Biochemist: An arginine on one of this target's helices reaches the backbone of a binder loop. The target is a focal adhesion kinase targeting (FAT) domain-containing protein from Euteleostomi, and the binder is a 93-residue helical minibinder.

The target sequence is MLWDDIPEPEFPKKPQNPSQIEGTQKLLNKDLANLISKMRLAQQNSGTSLSSEFQRQMLTASHALAVDAKNLLDAVDQAKLQANLAKPCSE

The starting binder is RAERLRELLEELVDEDASDEEIEEAVDEIFDVAEERGIDAVDRIRRIIAFTVKNLKLSKEMAKILARGLAKGVEGGNASELRRLVRSIAEQFS

Structure prediction before any mutation:
């Protein structure tokens, strides 16, 4: 599915509950922004003496992002088990 | 809106964008995607793929990126993250 094809939301927004899931999502936002910053720096410094350092920073940022995204998926799975989501919401 | 989302994505690859502007753009992109209920992993996948393509990262840099992502998903049940890594690796190799 493409970015340009994302429809507007029809129904109520997800609750703004403090939770492990919400906290992990905010961490992912920071991780992603940091990764993008390192990607830009690595591209800007290709061919300079700093190229290896920014590539290393990009590697570290991508690893951190993936670890945190995995933790989010684990938290989502745990929340689904606790909520007993075997029953459809709109039944 | 699709046009607003496109503007935010274009800011991610703008050579003049500051780190602060990038962080704001990521936050706004996630807010838009959350209203639609898009899974966070899918948001990350699309943002990374867009950024890699439009910044024209070298194959060497793209391999480093894919390697870091692959290390982070190692040993997990995160099939969406494995799909992300595979998609990025295929784009560069």

How do they meet?

Structural biologist: All structures and outcomes here are computed, and none has been checked by experiment. That arginine is the target's R40, which hydrogen-bonds to the backbone of binder residues 14, 15 and 17. Binder helices 2 to 4 cover a largely nonpolar surface including the target's L32, L35, I36, M39 and M58. Each mutant is compared with the reference, our best binder so far.

Biochemist: Would A17->L + R36->Y + R46->I + M61->L bind better or worse than the starting design?

Structural biologist: Neither; the prediction is about the same, so the reference stays. In helix 4, L61 meets the target's A42, Q43, Q55 and M58 just as methionine does. L17 keeps its backbone bond to the target's R40. Replacing the two arginines loses contacts with the target's I6 and W3, which suggests those are dispensable.

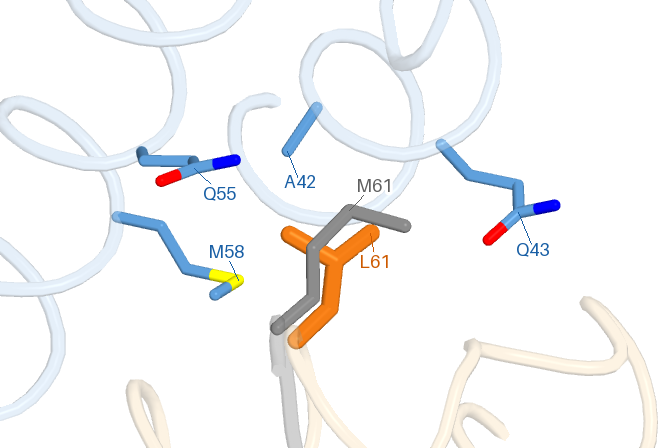
Binder M61->L beside target A42, Q43, Q55 and M58, with the old side chain gray, the new one orange and target residues blue. The close-ups each come from a single predicted structure, whose polar contacts are dashed; some don't hold up in repeat predictions, and the text doesn't count them.

Biochemist: Does L55->F + G76->Q favour binding or disfavour it?

Structural biologist: It strongly disfavours predicted binding, and no reliable complex emerges. The binder's L55, in helix 3, normally rests against the target's M39 and R40, while loop residue G76 grazes its K70. Both replacements add bulk, but I can't separate their effects.

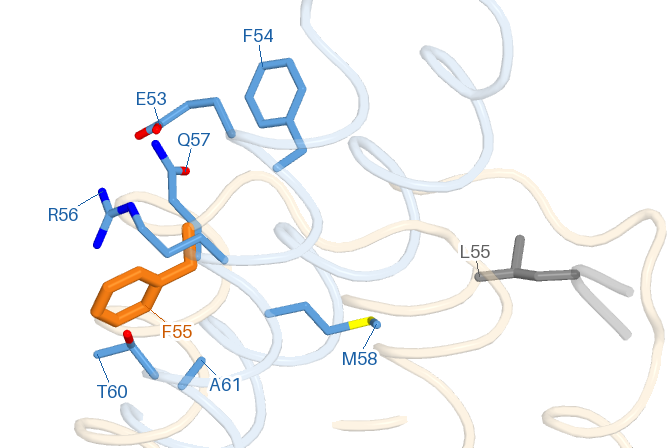
Binder L55->F, laid onto the earlier pose, near target F54, Q57 and M58.

Biochemist: Could R36->L + L69->Q weaken the interaction?

Structural biologist: Yes, it likely weakens it greatly; the model cannot place the binder with confidence. The binder's L69, in helix 4, lies against the target's S62 and A66. Burying a polar amide there may be costly, and seems the likelier cause, since an earlier mutant gives up R36 without apparent harm.

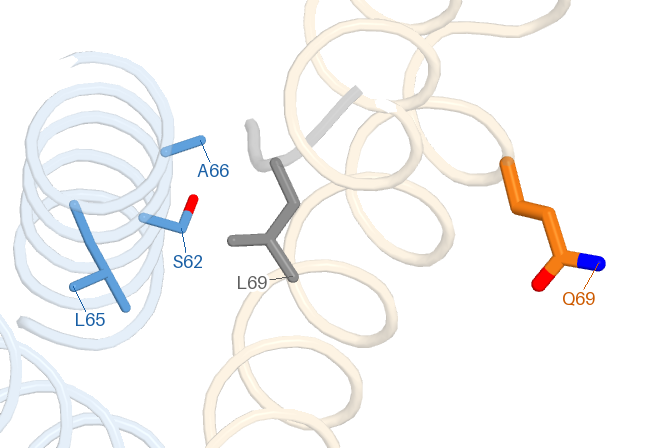
Binder L69->Q, laid onto the earlier pose, with target S62, L65 and A66.

Biochemist: Is I22->W + R36->M a gain-of-affinity change?

Structural biologist: No, predicted affinity falls sharply, with no dependable pose. The binder's I22, in helix 2, fits among the target's A33, I36 and R40. Tryptophan may be too large for that space, though it isn't tested alone.

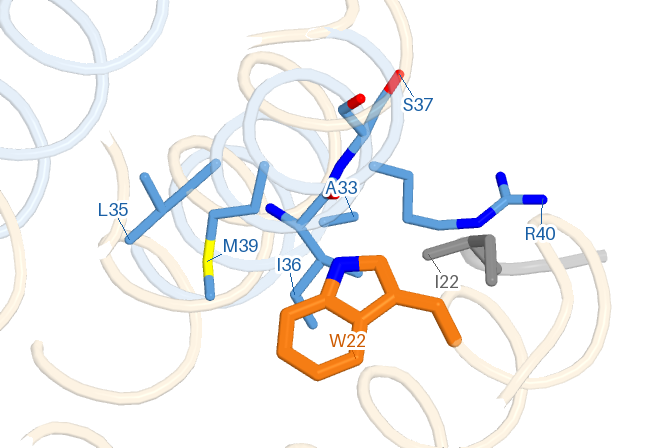
Binder I22->W, laid onto the earlier pose, among target A33, I36, S37 and R40.

Biochemist: After I22->A + L55->V, does binding go down?

Structural biologist: Yes, far down in the prediction, and the binder's placement becomes uncertain. Both original side chains flank the target's R40, with I22 also reaching its I36 and L55 its M39. Shortening both plausibly leaves gaps in the nonpolar packing.

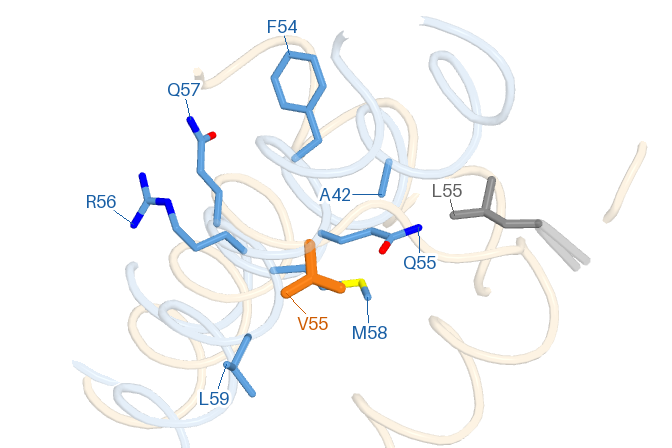
Binder L55->V, laid onto the earlier pose, near target A42, Q55 and M58.

Biochemist: If I order L12->V + R36->K, should I expect better or worse binding?

Structural biologist: Worse; modelled binding drops. In helix 1, V12 still touches the target's I36, but K36 loses arginine's contact with the target's I6. A new salt bridge from binder E23 to target K30 doesn't compensate. Perhaps the shorter valine covers I36 less well, though the contacts don't settle it.

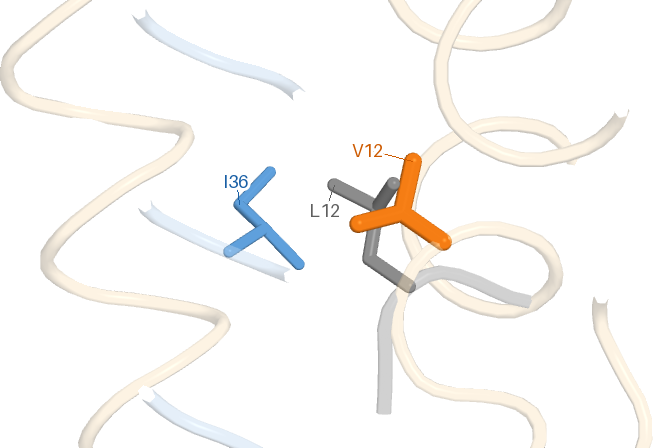
Binder L12->V beside target I36.

Biochemist: Is E35->W + G68->T favourable or unfavourable?

Structural biologist: Very unfavourable by prediction, leaving no credible binding mode. The binder's E35 only brushes the target's P9, while G68, in helix 4, sits near its L59, S62 and H63. Glycine lets helices approach closely, so a branched threonine could hold them apart, although tryptophan may contribute too.

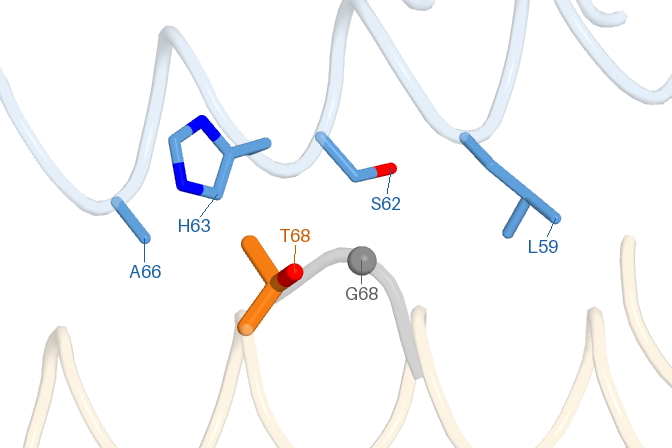
Binder G68->T facing target L59, S62, H63 and A66.

Biochemist: Might E23->Q + M61->N weaken the interaction?

Structural biologist: Unlikely; it is predicted to strengthen it, and this mutant becomes the reference. Q23, in helix 2, keeps glutamate's contact with the target's A33. Where methionine only packs, N61 hydrogen-bonds to the target's Q43, Q55 and A42 backbone, while still touching M58. Binder S58 and E60 also gain bonds to those glutamines. An amide seems well suited to this polar edge, but the two mutations share the credit.

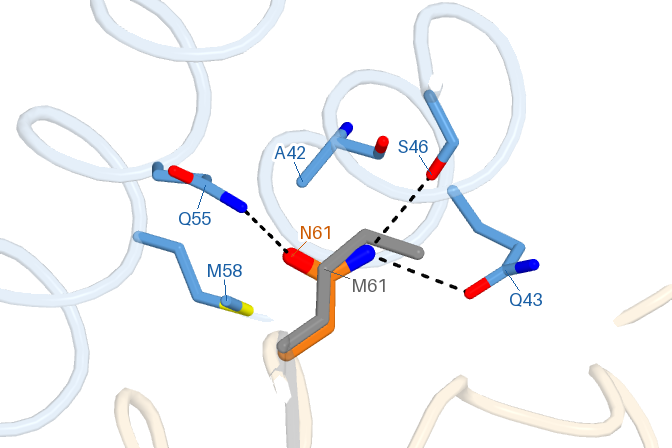
Binder M61->N among target A42, Q43, S46, Q55 and M58.

Biochemist: Does E15->L + F30->L + V52->F + G76->T raise affinity?

Structural biologist: No, it greatly reduces computed affinity. L15 gains a backbone bond and packing with the target's R40, but binder L12 and I22 lose their hold on that arginine. In helix 2, L30 keeps the target's N29 yet misses L32, which phenylalanine reaches. F52 still only skims the target's M39, and T76 meets its K70. The lost packing may outweigh the additions.

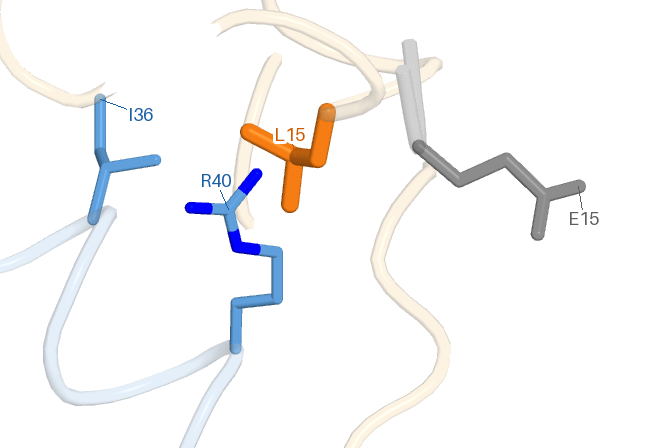
Binder E15->L near target I36 and R40, with the old binder laid onto the new pose.

Biochemist: With T51->P + N61->S + L65->R + L69->H, does binding fall?

Structural biologist: Yes, steeply in the model, which finds no trustworthy arrangement. Proline can disrupt helix 3 where T51 meets the target's M39, and arginine puts a charge where the binder's L65 contacts the target's L35 and M39. Serine shortens the hydrogen-bonding side chain at 61, and histidine adds polarity opposite the target's S62. Any of these could matter.

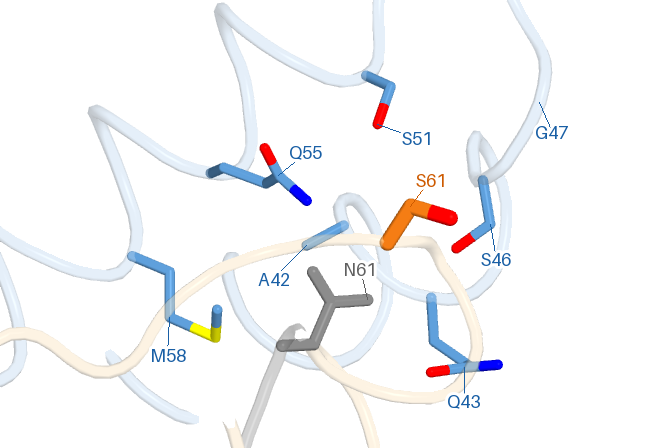
Binder N61->S, laid onto the earlier pose, near target A42, Q43, Q55 and M58.

Biochemist: Would L65->M + G72->K be a better or worse binder to order?

Structural biologist: Much worse, as predicted, with no well-supported pose. Methionine preserves the nonpolar character facing the target's L35 and M39. The binder's G72, however, lies close to the target's H63, A66, V67 and K70. I suspect lysine brings crowding and like charge there, but neither mutation is isolated.

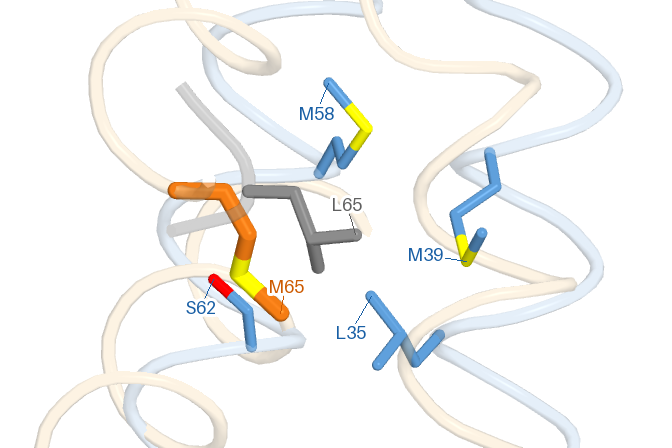
Binder L65->M, laid onto the earlier pose, with target L35, M39, M58 and S62.

Biochemist: Does E15->L + K56->Y + L65->Q + K71->Q help binding or hinder it?

Structural biologist: It is expected to hinder it severely, and the docking is unreliable. The binder's E15 and K56 make only glancing contact with the target's R40 and Q43, and K71 leans on its H63. Placing glutamine against the target's nonpolar L35 and M39 is a plausible cause among the four.

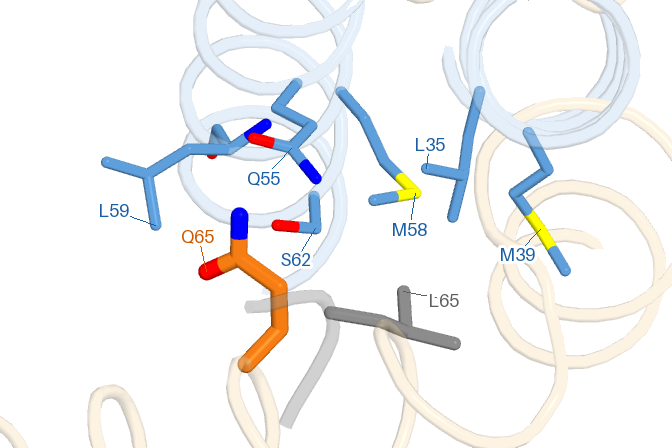
Binder L65->Q, laid onto the earlier pose, near target L35, M39, M58 and S62.

Biochemist: Could D14->M + E15->A loosen the interaction?

Structural biologist: Unlikely; predicted binding stays similar, and the reference is unchanged. M14 retains the backbone bond to the target's R40, and A15 makes one where glutamate is only just in contact. The loop apparently holds this arginine through its main chain and can spare the acidic groups.

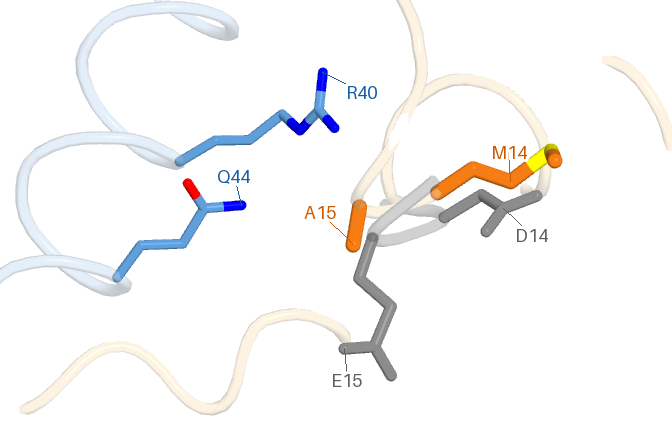
Binder E15->A + D14->M beside target R40 and Q44.

Biochemist: Is there an affinity gain from Q23->E + T51->I?

Structural biologist: No, computed affinity is essentially unchanged, so neither is kept. Glutamate meets the target's A33 as glutamine does. I51 adds the target's I36 to threonine's contact with M39, but binder L55 and L57 lose M39, so packing seems merely redistributed. The reversal at 23 hints that N61 matters more to the earlier gain, though I51 could mask a loss.

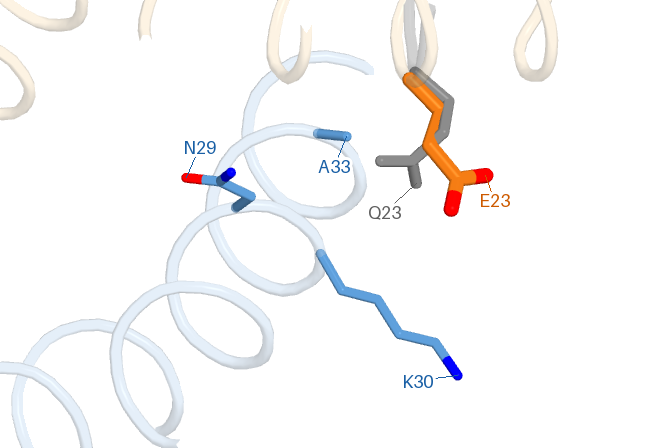
Binder Q23->E near target N29, K30 and A33.

Biochemist: Does binding decline after D14->E + I22->M + F30->L + T51->S?

Structural biologist: No, it stays level in the prediction, but the binder shifts, and we keep the reference. E14 and M22 lose lasting contact with the target, and S51 only grazes it. L30 moves from the target's N29 and L32 to its A79 and K80, which also forms a salt bridge with binder E34. Since the pose differs, this says little about tolerance at the original site.

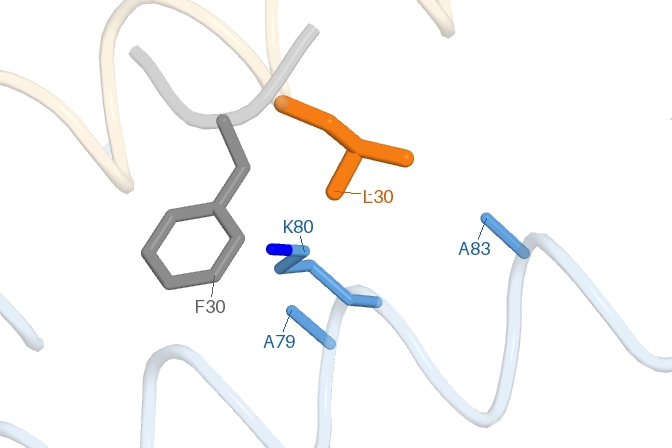
Binder F30->L near target A79, K80 and A83, with the old binder laid onto the new pose.

Biochemist: Should I expect better or worse binding from N61->L + A78->S?

Structural biologist: Neither; it is modelled as about equal and isn't carried forward. L61 touches the same target residues as asparagine, but without hydrogen bonds, and binder E60 loses its bond to the target's Q55. Loop residue S78 just brushes the target's L73. Packing can apparently substitute at 61, so I wouldn't call those bonds essential.

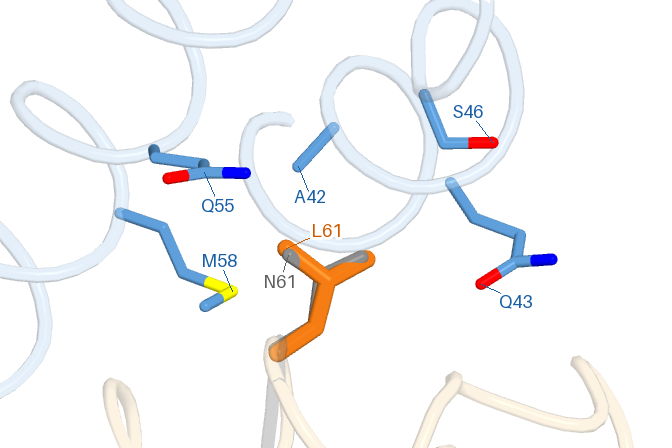
Binder N61->L among target A42, Q43, S46, Q55 and M58.

Biochemist: Does E3->R + G76->S work for binding or against it?

Structural biologist: For it, by prediction, and both mutations enter the reference. S76 settles against the target's K70, which glycine scarcely reaches. Position 3, in helix 1, has no persistent target contact either way, so any effect is probably indirect. Serine may supply a useful contact, but threonine also touches K70 in a much poorer mutant, so that contact is no guarantee.

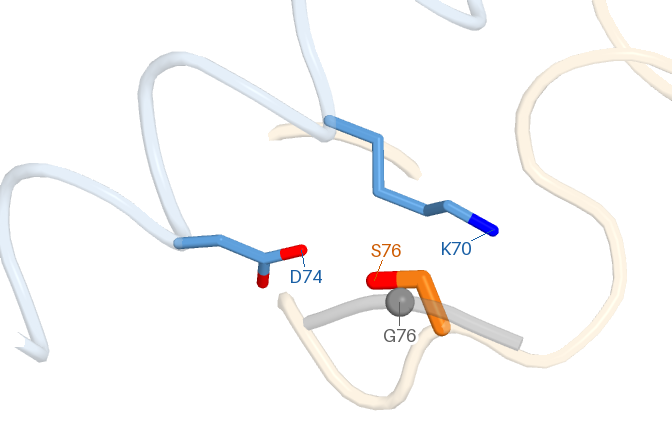
Binder G76->S near target K70 and D74.

Biochemist: Could E11->R + E35->D + I64->E + L65->F weaken binding?

Structural biologist: Yes, it likely does, according to the model. In helix 4, E64 keeps the target's Q55 but loses isoleucine's contacts with M58 and L59. F65 trades the target's L35 and M39 for M58 and S62. R11 makes no regular contact, and D35 gains a backbone bond to the target's Q25. Giving up nonpolar coverage probably costs more than that bond returns.

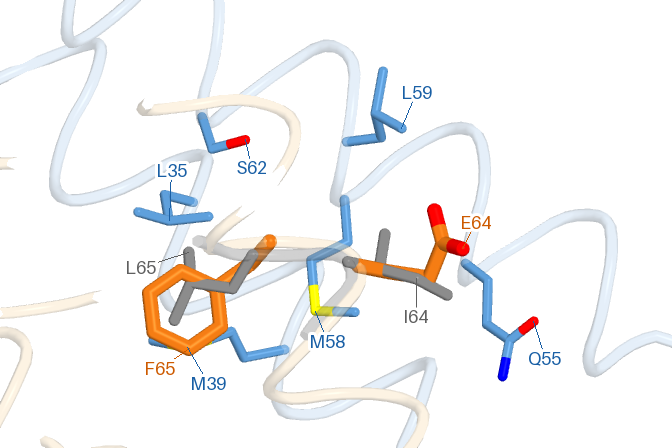
Binder I64->E + L65->F near target L35, M39, Q55, M58, L59 and S62.

Biochemist: Does A17->V + L65->I + V73->I + R82->K increase affinity?

Structural biologist: Yes, predicted affinity improves, making this the reference. I65 keeps the target's M39, exchanges L35 for M58, and makes a backbone bond to S62. V17 and I73 preserve contacts with the target's R40 and A66, while position 82 stays off the interface. Binder V52 and L69 gain packing against the target's M39 and A66, although S58 and E60 lose their hydrogen bonds. A snugger nonpolar fit may explain it, with no single mutation proven responsible.

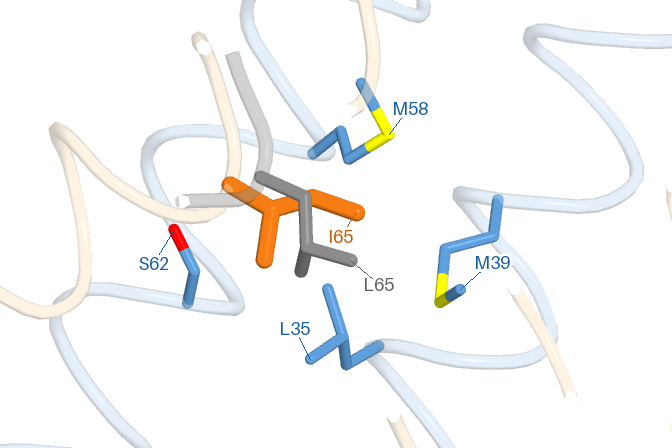
Binder L65->I among target L35, M39, M58 and S62.

Biochemist: Which design comes out best overall?

Structural biologist: That one, carrying E3->R + A17->V + E23->Q + M61->N + L65->I + V73->I + G76->S + R82->K. It is predicted to bind far better than the start, with a confidently modelled interface.

Its sequence is RARRLRELLEELVDEDVSDEEIQEAVDEIFDVAEERGIDAVDRIRRIIAFTVKNLKLSKENAKIIARGLAKGIEGSNASELKRLVRSIAEQFS

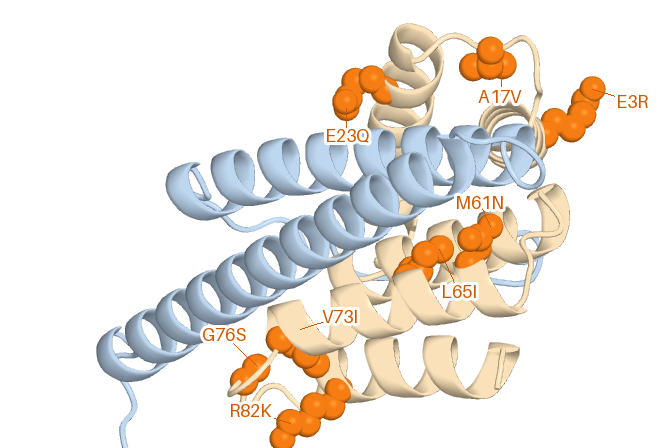
The final complex, with the target pale blue, the binder pale orange and side chains that differ from the start as orange spheres.

Biochemist: So what does this target want from a binder?

Structural biologist: The predictions favour nonpolar coverage of the target's L32, I36, M39, M58 and A66. On the binder, that means medium aliphatic side chains at 12, 22, 48, 55, 64, 65, 69 and 73, with phenylalanine at 30. They also favour a loop at 14 to 17 that offers backbone to the target's R40, asparagine or leucine at 61 beside its Q55, and serine at 76 against its K70.

They argue against bulk at binder glycines 68 and 72, large size changes at 22 and 55, proline in helix 3, and polar or charged groups at 64, 65 and 69. Because these mutations all come in combinations, each preference remains an inference.